Designing a minibinder against bacterial 6,7-dimethyl-8-ribityllumazine synthase

The target was bacterial 6,7-dimethyl-8-ribityllumazine synthase, with this sequence: MSGSIVHEGTLSAAAQRVAIVAARFNDEIVSQLITGALSAHRKAGGKSADVEVVRVPGAFELPVAARRLAFAGQFTAIVALGCVVRGDTPHFDFVAGECARGLMQVALDTGVPVIFGVLTTETFEQAQERASVTRMNKGGESMHAALEMASLLTRW

The starting minibinder was: QEFDFEFFGLTEEELKELEKLYAEFLKKFDLEDLPEDWSDEMKYYFFKAFAQYLKEKREEDPDELYDKAIDFMDRIAERYRQ

The two are predicted to dock like this:
């Protein structure tokens, strides 16, 4: 008894239902994020029936879809996946910023953890490195964060 | 699920190398085989990721095998999207 109570989540997928909402824009990158997330979910003991994938046109549409999923009351976490590369849009800072703001608002409004797995990079090569399931595997890392938060919040 | 490997013009040696690469890719996922309980959409994403892994290998060591295998993997992935 070290003088404080510590609450921590686990990486177990047991008793967790996770929604993945994923942008189609830059699908060469986003499909790798999805694969990494699905692999991480299975490695954590998850079943395919406990994860659902929803596709949206781009990162700007992620918040509204995440909100609908969060209000459905069936998911213990949401993983938002997308890719915004500065050279792809003249609105890079606006799209990335409003996406992050919207996803944070969904999490605060609903109490459902929403993981920001949206890559926001200067170059396509940076995005590729982050998304690669055999390199940085940011999709897998996002699912790990989702499982940790879901298990923490459903017990606490 | 059956693939027409002869249609893609891979030699026996190229097929063996592709199988080795596939096994290596599965091992990085801590998998021995593609999970049977994955949906067609999940399998689509898996084969797209394997195609990208082959593109990364091609950058390291260019070989005609990778061009053929990438095309083959993209076609397999598209079958799962129908």
């Amino acid at each position: 008894m070290s003088g404080s109570i510590v609450h921590e989540g686990t990486l177990s997928a047991a008793a967790q239902r996770v929604a993945i909402v994923a942008a189609r824009f830059n699908d060469e990158i986003v499909s790798q994020l999805i694969t990494g997330a699905l692999s991480a979910h299975r490695k954590a003991g998850g079943k395919s029936a406990d994860v659902e994938v929803v596709r949206v046109p781009g990162a700007f549409e992620l918040p509204v879809a995440a909100r609908r999923l969060a209000f459905a009351g069936q998911f213990t976490a949401i993983v938002a996946l997308g890719c915004v590369v500065r050279g792809d849009t003249p609105h890079f800072d606006f799209v990335a910023g409003e996406c992050a703001r919207g996803l944070m608002q969904v999490a605060l409004d609903t109490g459902v953890p929403v993981i920001f797995g949206v890559l926001t990079t200067e170059t396509f090569e940076q995005a590729q490195e982050r998304a690669s399931v055999t390199r940085m595997n940011k999709g897998g890392e996002s699912m790990h964060a989702a499982l940790e938060m879901a298990s923490l919040l459903t017990r606490w | 699920q059956e693939f027409d490997f002869e249609f893609f013009g891979l030699t026996e040696e190229e097929l063996k190398e592709l199988e080795k690469l596939y096994a290596e890719f599965l091992k990085k996922f801590d998998l021995e085989d593609l999970p049977e309980d994955w949906s067609d959409e999940m399998k689509y994403y898996f084969f797209k990721a394997f195609a990208q892994y082959l593109k990364e290998k091609r950058e390291e060591d260019p070989d005609e095998l990778y061009d053929k295998a990438i095309d083959f993997m993209d076609r397999i992935a598209e079958r799962y999207r129908q």

All structures and binding effects here were computed, so none should be taken as an experimental measurement.

The first candidate changed binder tyrosine 45, in the second helix, to methionine, and its complex with the target was predicted to be weaker than that of the starting design. Neither version could be placed reliably on the target, so there were no trustworthy contacts to explain the drop. The starting design remained the current lead.

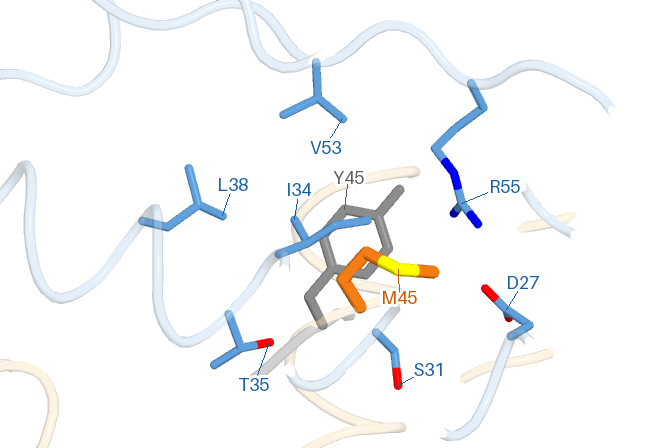
Tyrosine 45 to methionine, with the old side chain gray, the new one orange and target residues, including Ser31, Ile34 and Thr35, blue. Throughout, dashed lines are the polar contacts of just the one model drawn; the text goes by what most predictions agree on, which may be fewer bonds.

With binder tyrosine 53 changed to phenylalanine, predicted binding appeared essentially unaffected. This removed a hydroxyl from the second helix while keeping the ring, but the binder's position stayed uncertain, and the replacement was not kept.

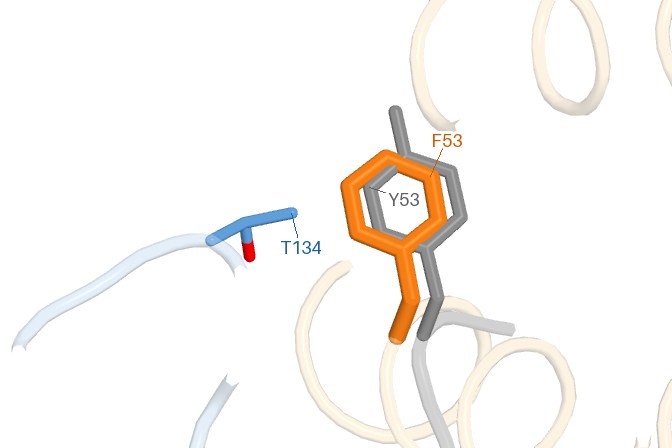
Tyrosine 53 to phenylalanine, shown with target Thr134.

Changing binder arginine 81 to glutamate lowered the predicted affinity. The replacement reversed a charge in the C-terminal tail, though without a dependable binding mode the loss could not be traced to any partner on the target.

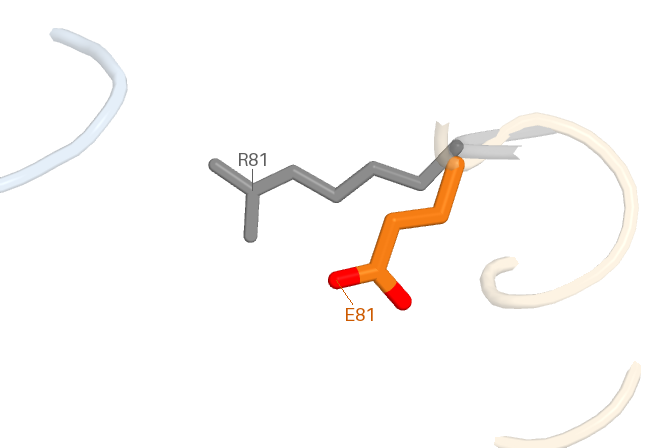
Arginine 81 to glutamate, with the old binder laid onto the new pose and no target residue near enough to draw.

The modeled complex suggested that changing binder aspartate 37 to tryptophan loosened binding. A small acidic residue in the loop between the first two helices became a bulky aromatic one, and the docking remained unresolved.

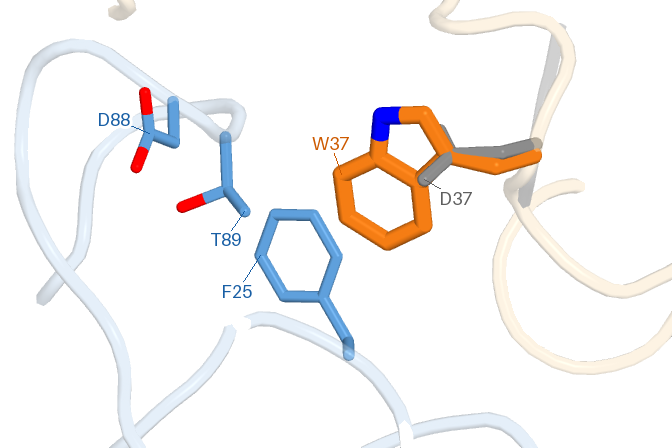
Aspartate 37 to tryptophan, with the old binder laid onto the new pose, shown with target Phe25, Asp88 and Thr89.

With the same aspartate 37 changed to alanine, the binder appeared to hold the target less tightly in the model. Again no reliable contacts emerged. Since a large and a small replacement both did worse, a reasonable inference was that the carboxylate itself was useful. Aspartate stayed.

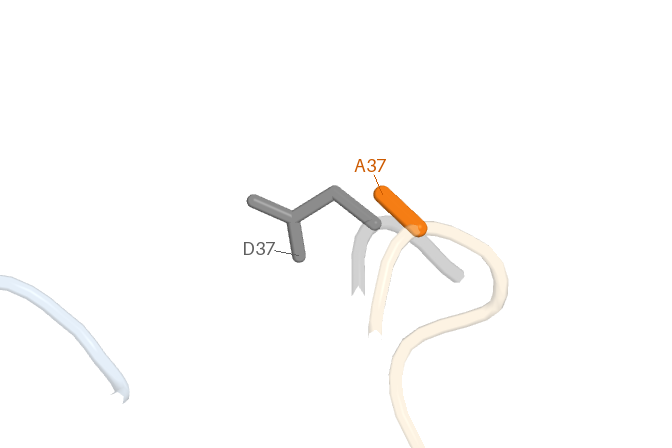
Aspartate 37 to alanine, with the old binder laid onto the new pose and no target residue within drawing range.

A candidate changing binder phenylalanine 46 to glutamate was expected to come out about level with the current lead. Swapping a hydrophobic ring for a charge in the second helix was drastic, but a tie between two poorly placed binders said little about the position. Phenylalanine was retained.

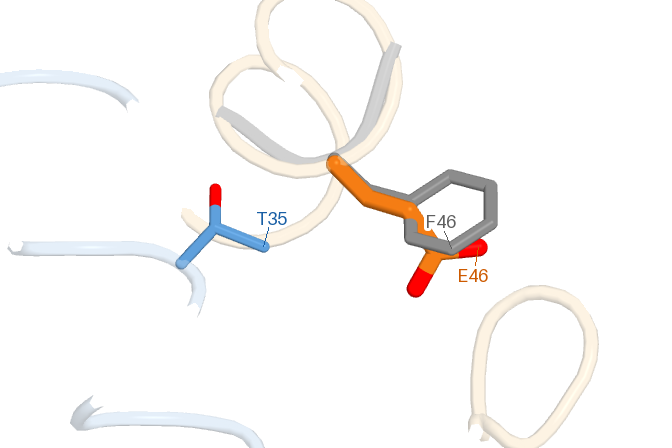
Phenylalanine 46 to glutamate, shown with target Thr35.

The complex formed after changing binder lysine 55 to arginine was predicted to be about as tight as that of the current lead. The second helix kept its positive charge, the placement was still doubtful, and the replacement was set aside.

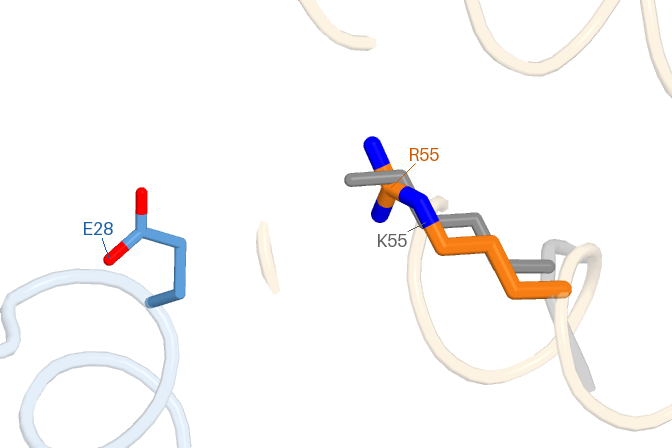
Lysine 55 to arginine, shown with target Glu28.

With binder tyrosine 45 changed to serine, predicted binding was greatly enhanced. The previously unsettled binder now took up a well-defined position, in which its Ser45 nestled against target Ser31 and Ile34 and formed a backbone hydrogen bond with target Thr35. Those residues share one face of a target helix. A small side chain probably let the two helices approach closely, where tyrosine and methionine had been too bulky. This candidate became the current lead.

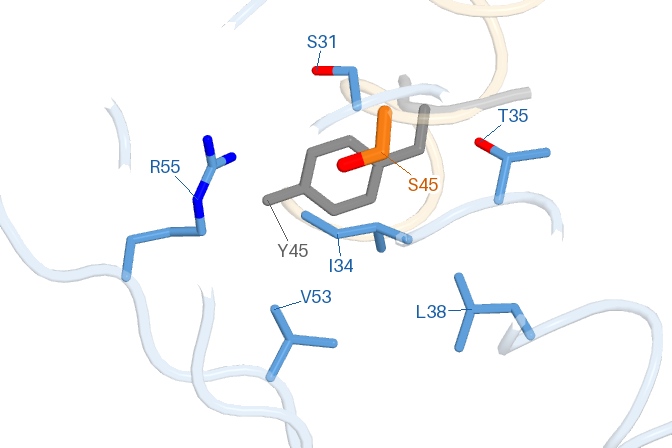
Tyrosine 45 to serine, shown with target residues including Ser31, Ile34, Thr35 and Leu38.

Changing binder tryptophan 38 to tyrosine raised the predicted affinity. In the loop, the tryptophan had hydrogen bonded to target Ser48, whereas the tyrosine lay against target Leu38. Its neighbors adjusted too. Binder Asp37 gained a salt bridge with target Arg42 and a hydrogen bond to the backbone of target Ser48, and binder Met42 came to rest on that serine, while binder Leu31 lost its snug fit against target Arg42. The smaller ring plausibly let the loop seat better and put its aspartate to work. This became the current lead, carrying both Ser45 and Tyr38.

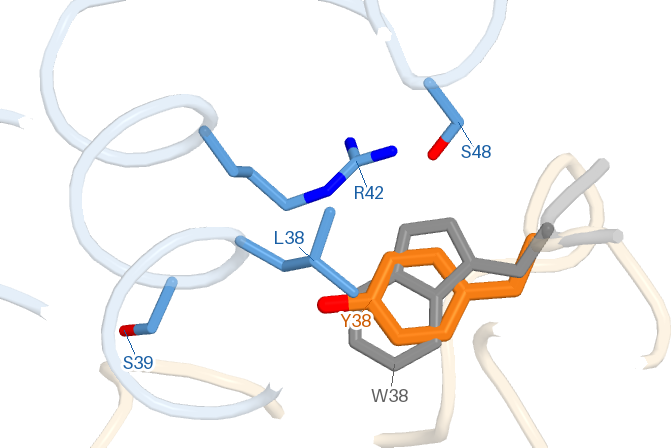
Tryptophan 38 to tyrosine, shown with target Leu38, Ser39, Arg42 and Ser48.

Modeling suggested that changing binder serine 39 to threonine made little difference to binding. Neither residue kept up a contact with the target from this loop position, so the extra methyl group seemed to have nothing to offer. Serine was kept.

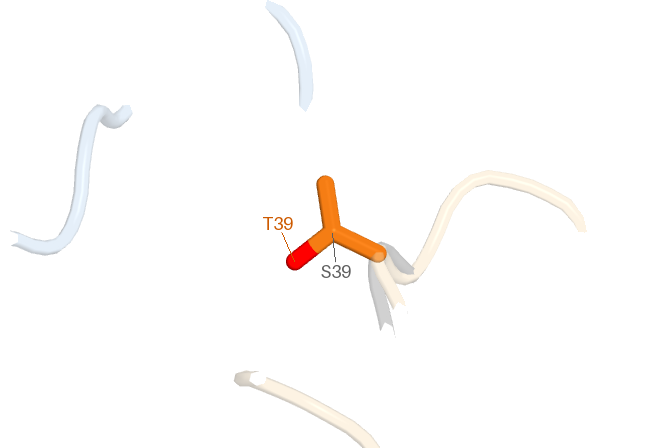
Serine 39 to threonine, with no target residue close enough to draw.

With binder proline 35 changed to alanine, the binder appeared to grip the target far less tightly in the prediction. The proline had leaned on target Arg42, and alanine made no lasting contact. Binder Asp37 lost its hydrogen bond to the backbone of target Ser48, and binder Lys28 lost contacts with target Lys43 and Thr134. Binder Tyr38 did pick up target Ser48, but binder Arg81 moved near the like-charged target Arg24. Because proline restricts the backbone, it probably both supplied a contact and held the loop in shape. It stayed.

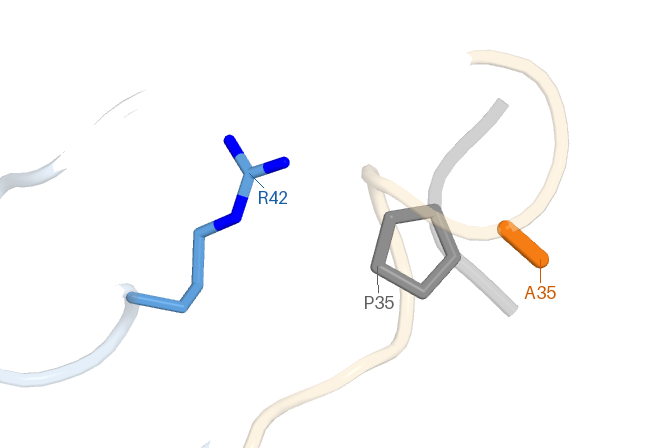
Proline 35 to alanine, shown with target Arg42.

The candidate changing binder phenylalanine 25 to tryptophan was expected to bind about as well as the current lead. Either ring, projecting from the first helix, rested on target Val133. Binder Phe29 and Asp30 gained backbone hydrogen bonds with target Lys43, and binder Phe29 reached target Gly36. In exchange, binder Lys28, Phe46 and Glu56 lost contacts with target Lys43, Thr35 and Thr134, respectively. The changes apparently canceled out, and phenylalanine remained.

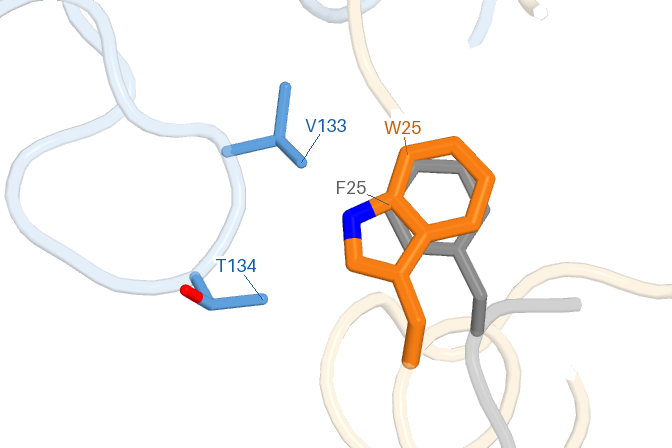
Phenylalanine 25 to tryptophan, shown with target Val133 and Thr134.

When binder leucine 31 was changed to valine, the complex was predicted to be looser than that of the current lead. The leucine only grazed target Arg42, and the shorter valine made no steady contact, while binder Phe46 lost its packing against target Thr35. So faint a direct contact hardly explained the drop, and leucine may also have supported the loop from within. It was retained.

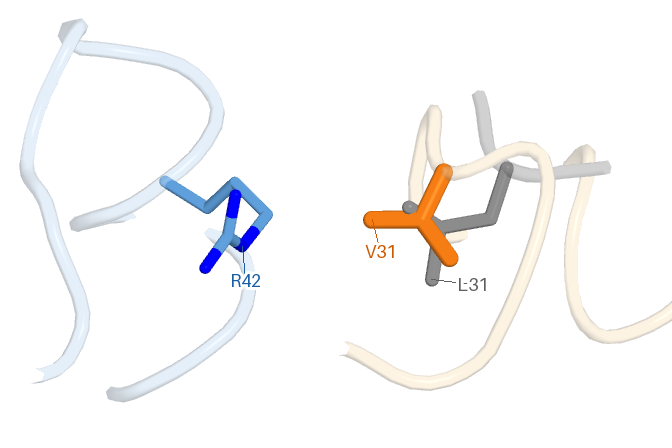
Leucine 31 to valine, shown with target Arg42.

With binder serine 45 changed to histidine, predicted binding was sharply diminished. Histidine kept the serine's contacts and even added hydrogen bonds to target Ser31 and Arg55, while binder Phe25 and Asp37 gained contacts with target Thr134 and Ser48. However, binder Phe29 came away from target Thr35, binder Glu41 from target Val53, and binder Lys28 from target Lys43. As with tyrosine and methionine, the likely problem was bulk, with the ring disturbing the surrounding fit by more than its hydrogen bonds could repay. Serine stayed.

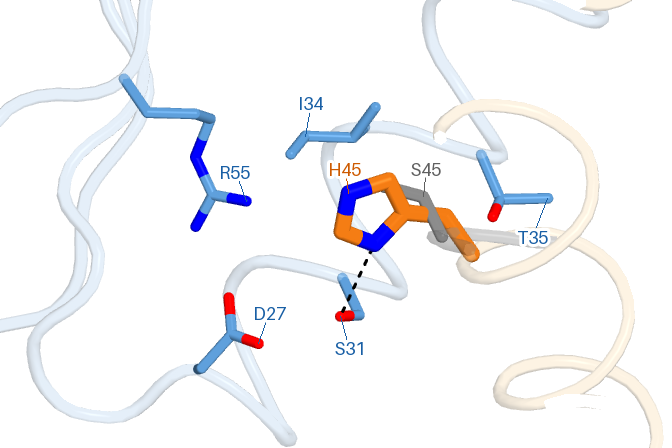
Serine 45 to histidine, shown with target Asp27, Ser31, Ile34, Thr35 and Arg55.

Changing binder lysine 55 to methionine left the predicted affinity about where it was. The lysine had formed a salt bridge with target Glu28, methionine found no steady partner, and binder Arg81 drifted toward target Arg24. The bridge therefore seemed to be worth little, as is common for charge pairs exposed to water. The replacement was not adopted.

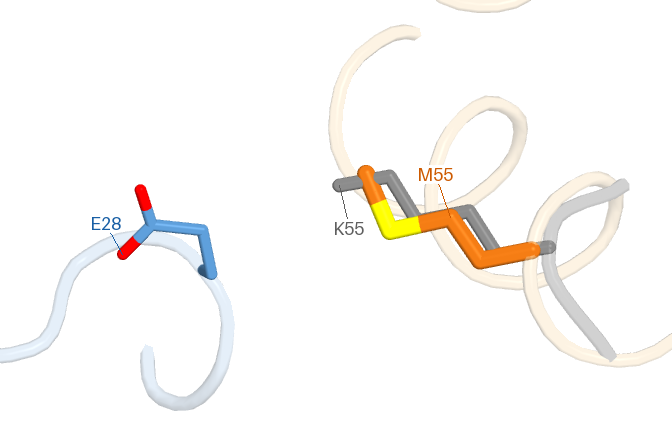
Lysine 55 to methionine, shown with target Glu28.

The model indicated that changing binder glutamate 56 to tyrosine weakened binding. From the second helix, the glutamate had hydrogen bonded to target Gln128, Ser132 and Thr134 and formed a salt bridge with target Arg135. Tyrosine lay against target Ser132 and Arg135 but hydrogen bonded only to the backbone of target Gln128. A neutral ring was probably a poor substitute for a carboxylate that could serve several polar partners at once, and glutamate was kept.

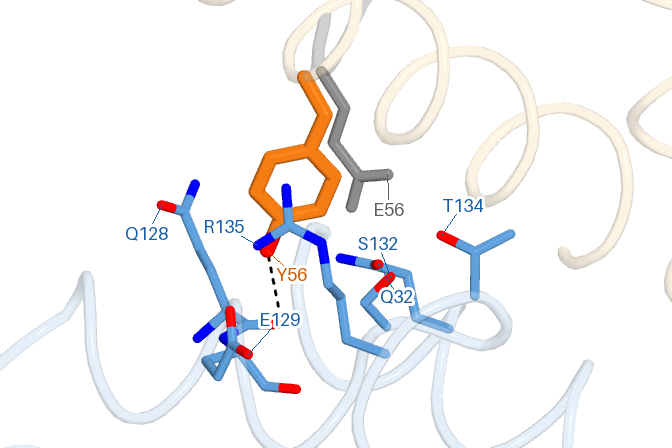
Glutamate 56 to tyrosine, shown with target residues including Gln128, Ser132, Thr134 and Arg135.

With binder phenylalanine 29 changed to leucine, the binder appeared to hold the target more tightly in the model. Leucine preserved the first helix's contacts with target Thr35, Ser39 and Val133 and added a backbone hydrogen bond with target Ser39. Binder Lys28 lost its hydrogen bond with target Lys43, and binder Phe46 its packing against target Thr35. The smaller side chain may have let the helix settle closer while still covering the patch. This replacement was carried forward.

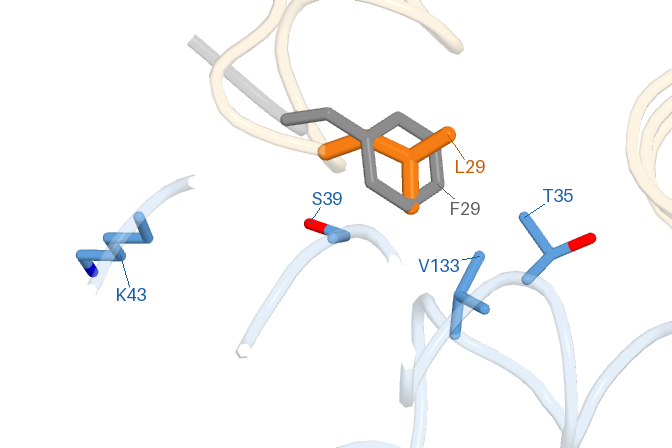
Phenylalanine 29 to leucine, shown with target Thr35, Ser39, Lys43 and Val133.

That candidate was the best overall, combining tyrosine 45 to serine, tryptophan 38 to tyrosine and phenylalanine 29 to leucine. It had a confidently modeled interface and was predicted to bind far better than the starting design.

Its sequence was: QEFDFEFFGLTEEELKELEKLYAEFLKKLDLEDLPEDYSDEMKYSFFKAFAQYLKEKREEDPDELYDKAIDFMDRIAERYRQ

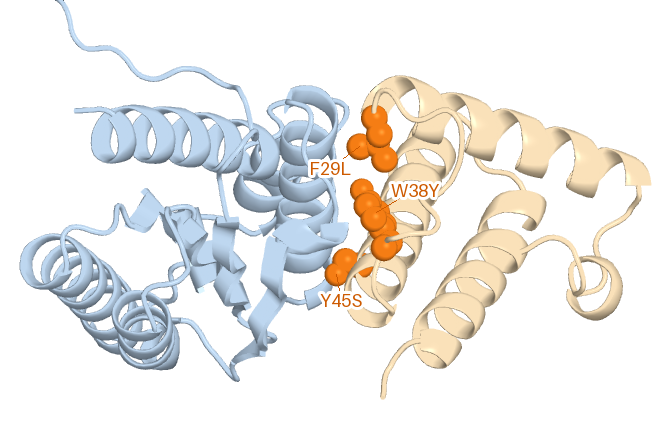
The final complex, with the target pale blue, the binder pale orange and the side chains that differ from the start as orange spheres.

Taken together, the predictions favored a close fit against the target helix running from Asp27 to Lys43, and each retained replacement made a side chain smaller. Binder position 45 mattered most, with serine preferred opposite target Ser31, Ile34 and Thr35. Leucine suited binder position 29, between target Thr35, Ser39 and Val133, and tyrosine suited binder position 38, against target Leu38. Either aromatic ring tried at binder position 25 served to cover target Val133.

Around that core, the models favored binder Pro35 against target Arg42, the full length of binder Leu31, and two carboxylates with several partners each: binder Asp37 for target Arg42 and Ser48, and binder Glu56 for target Gln128, Ser132, Thr134 and Arg135. The final model also placed binder Met42 against target Leu38, Val51 and Val53, and paired binder Glu41 with target Arg55 and binder Asp30 with target Lys43, although those positions were never varied. Binder positions 39 and 55 tolerated the replacements tried.

The predictions argued against bulk at binder position 45, even when it brought extra hydrogen bonds, against trimming the loop's proline or leucine, and against giving up either of those two well-connected carboxylates.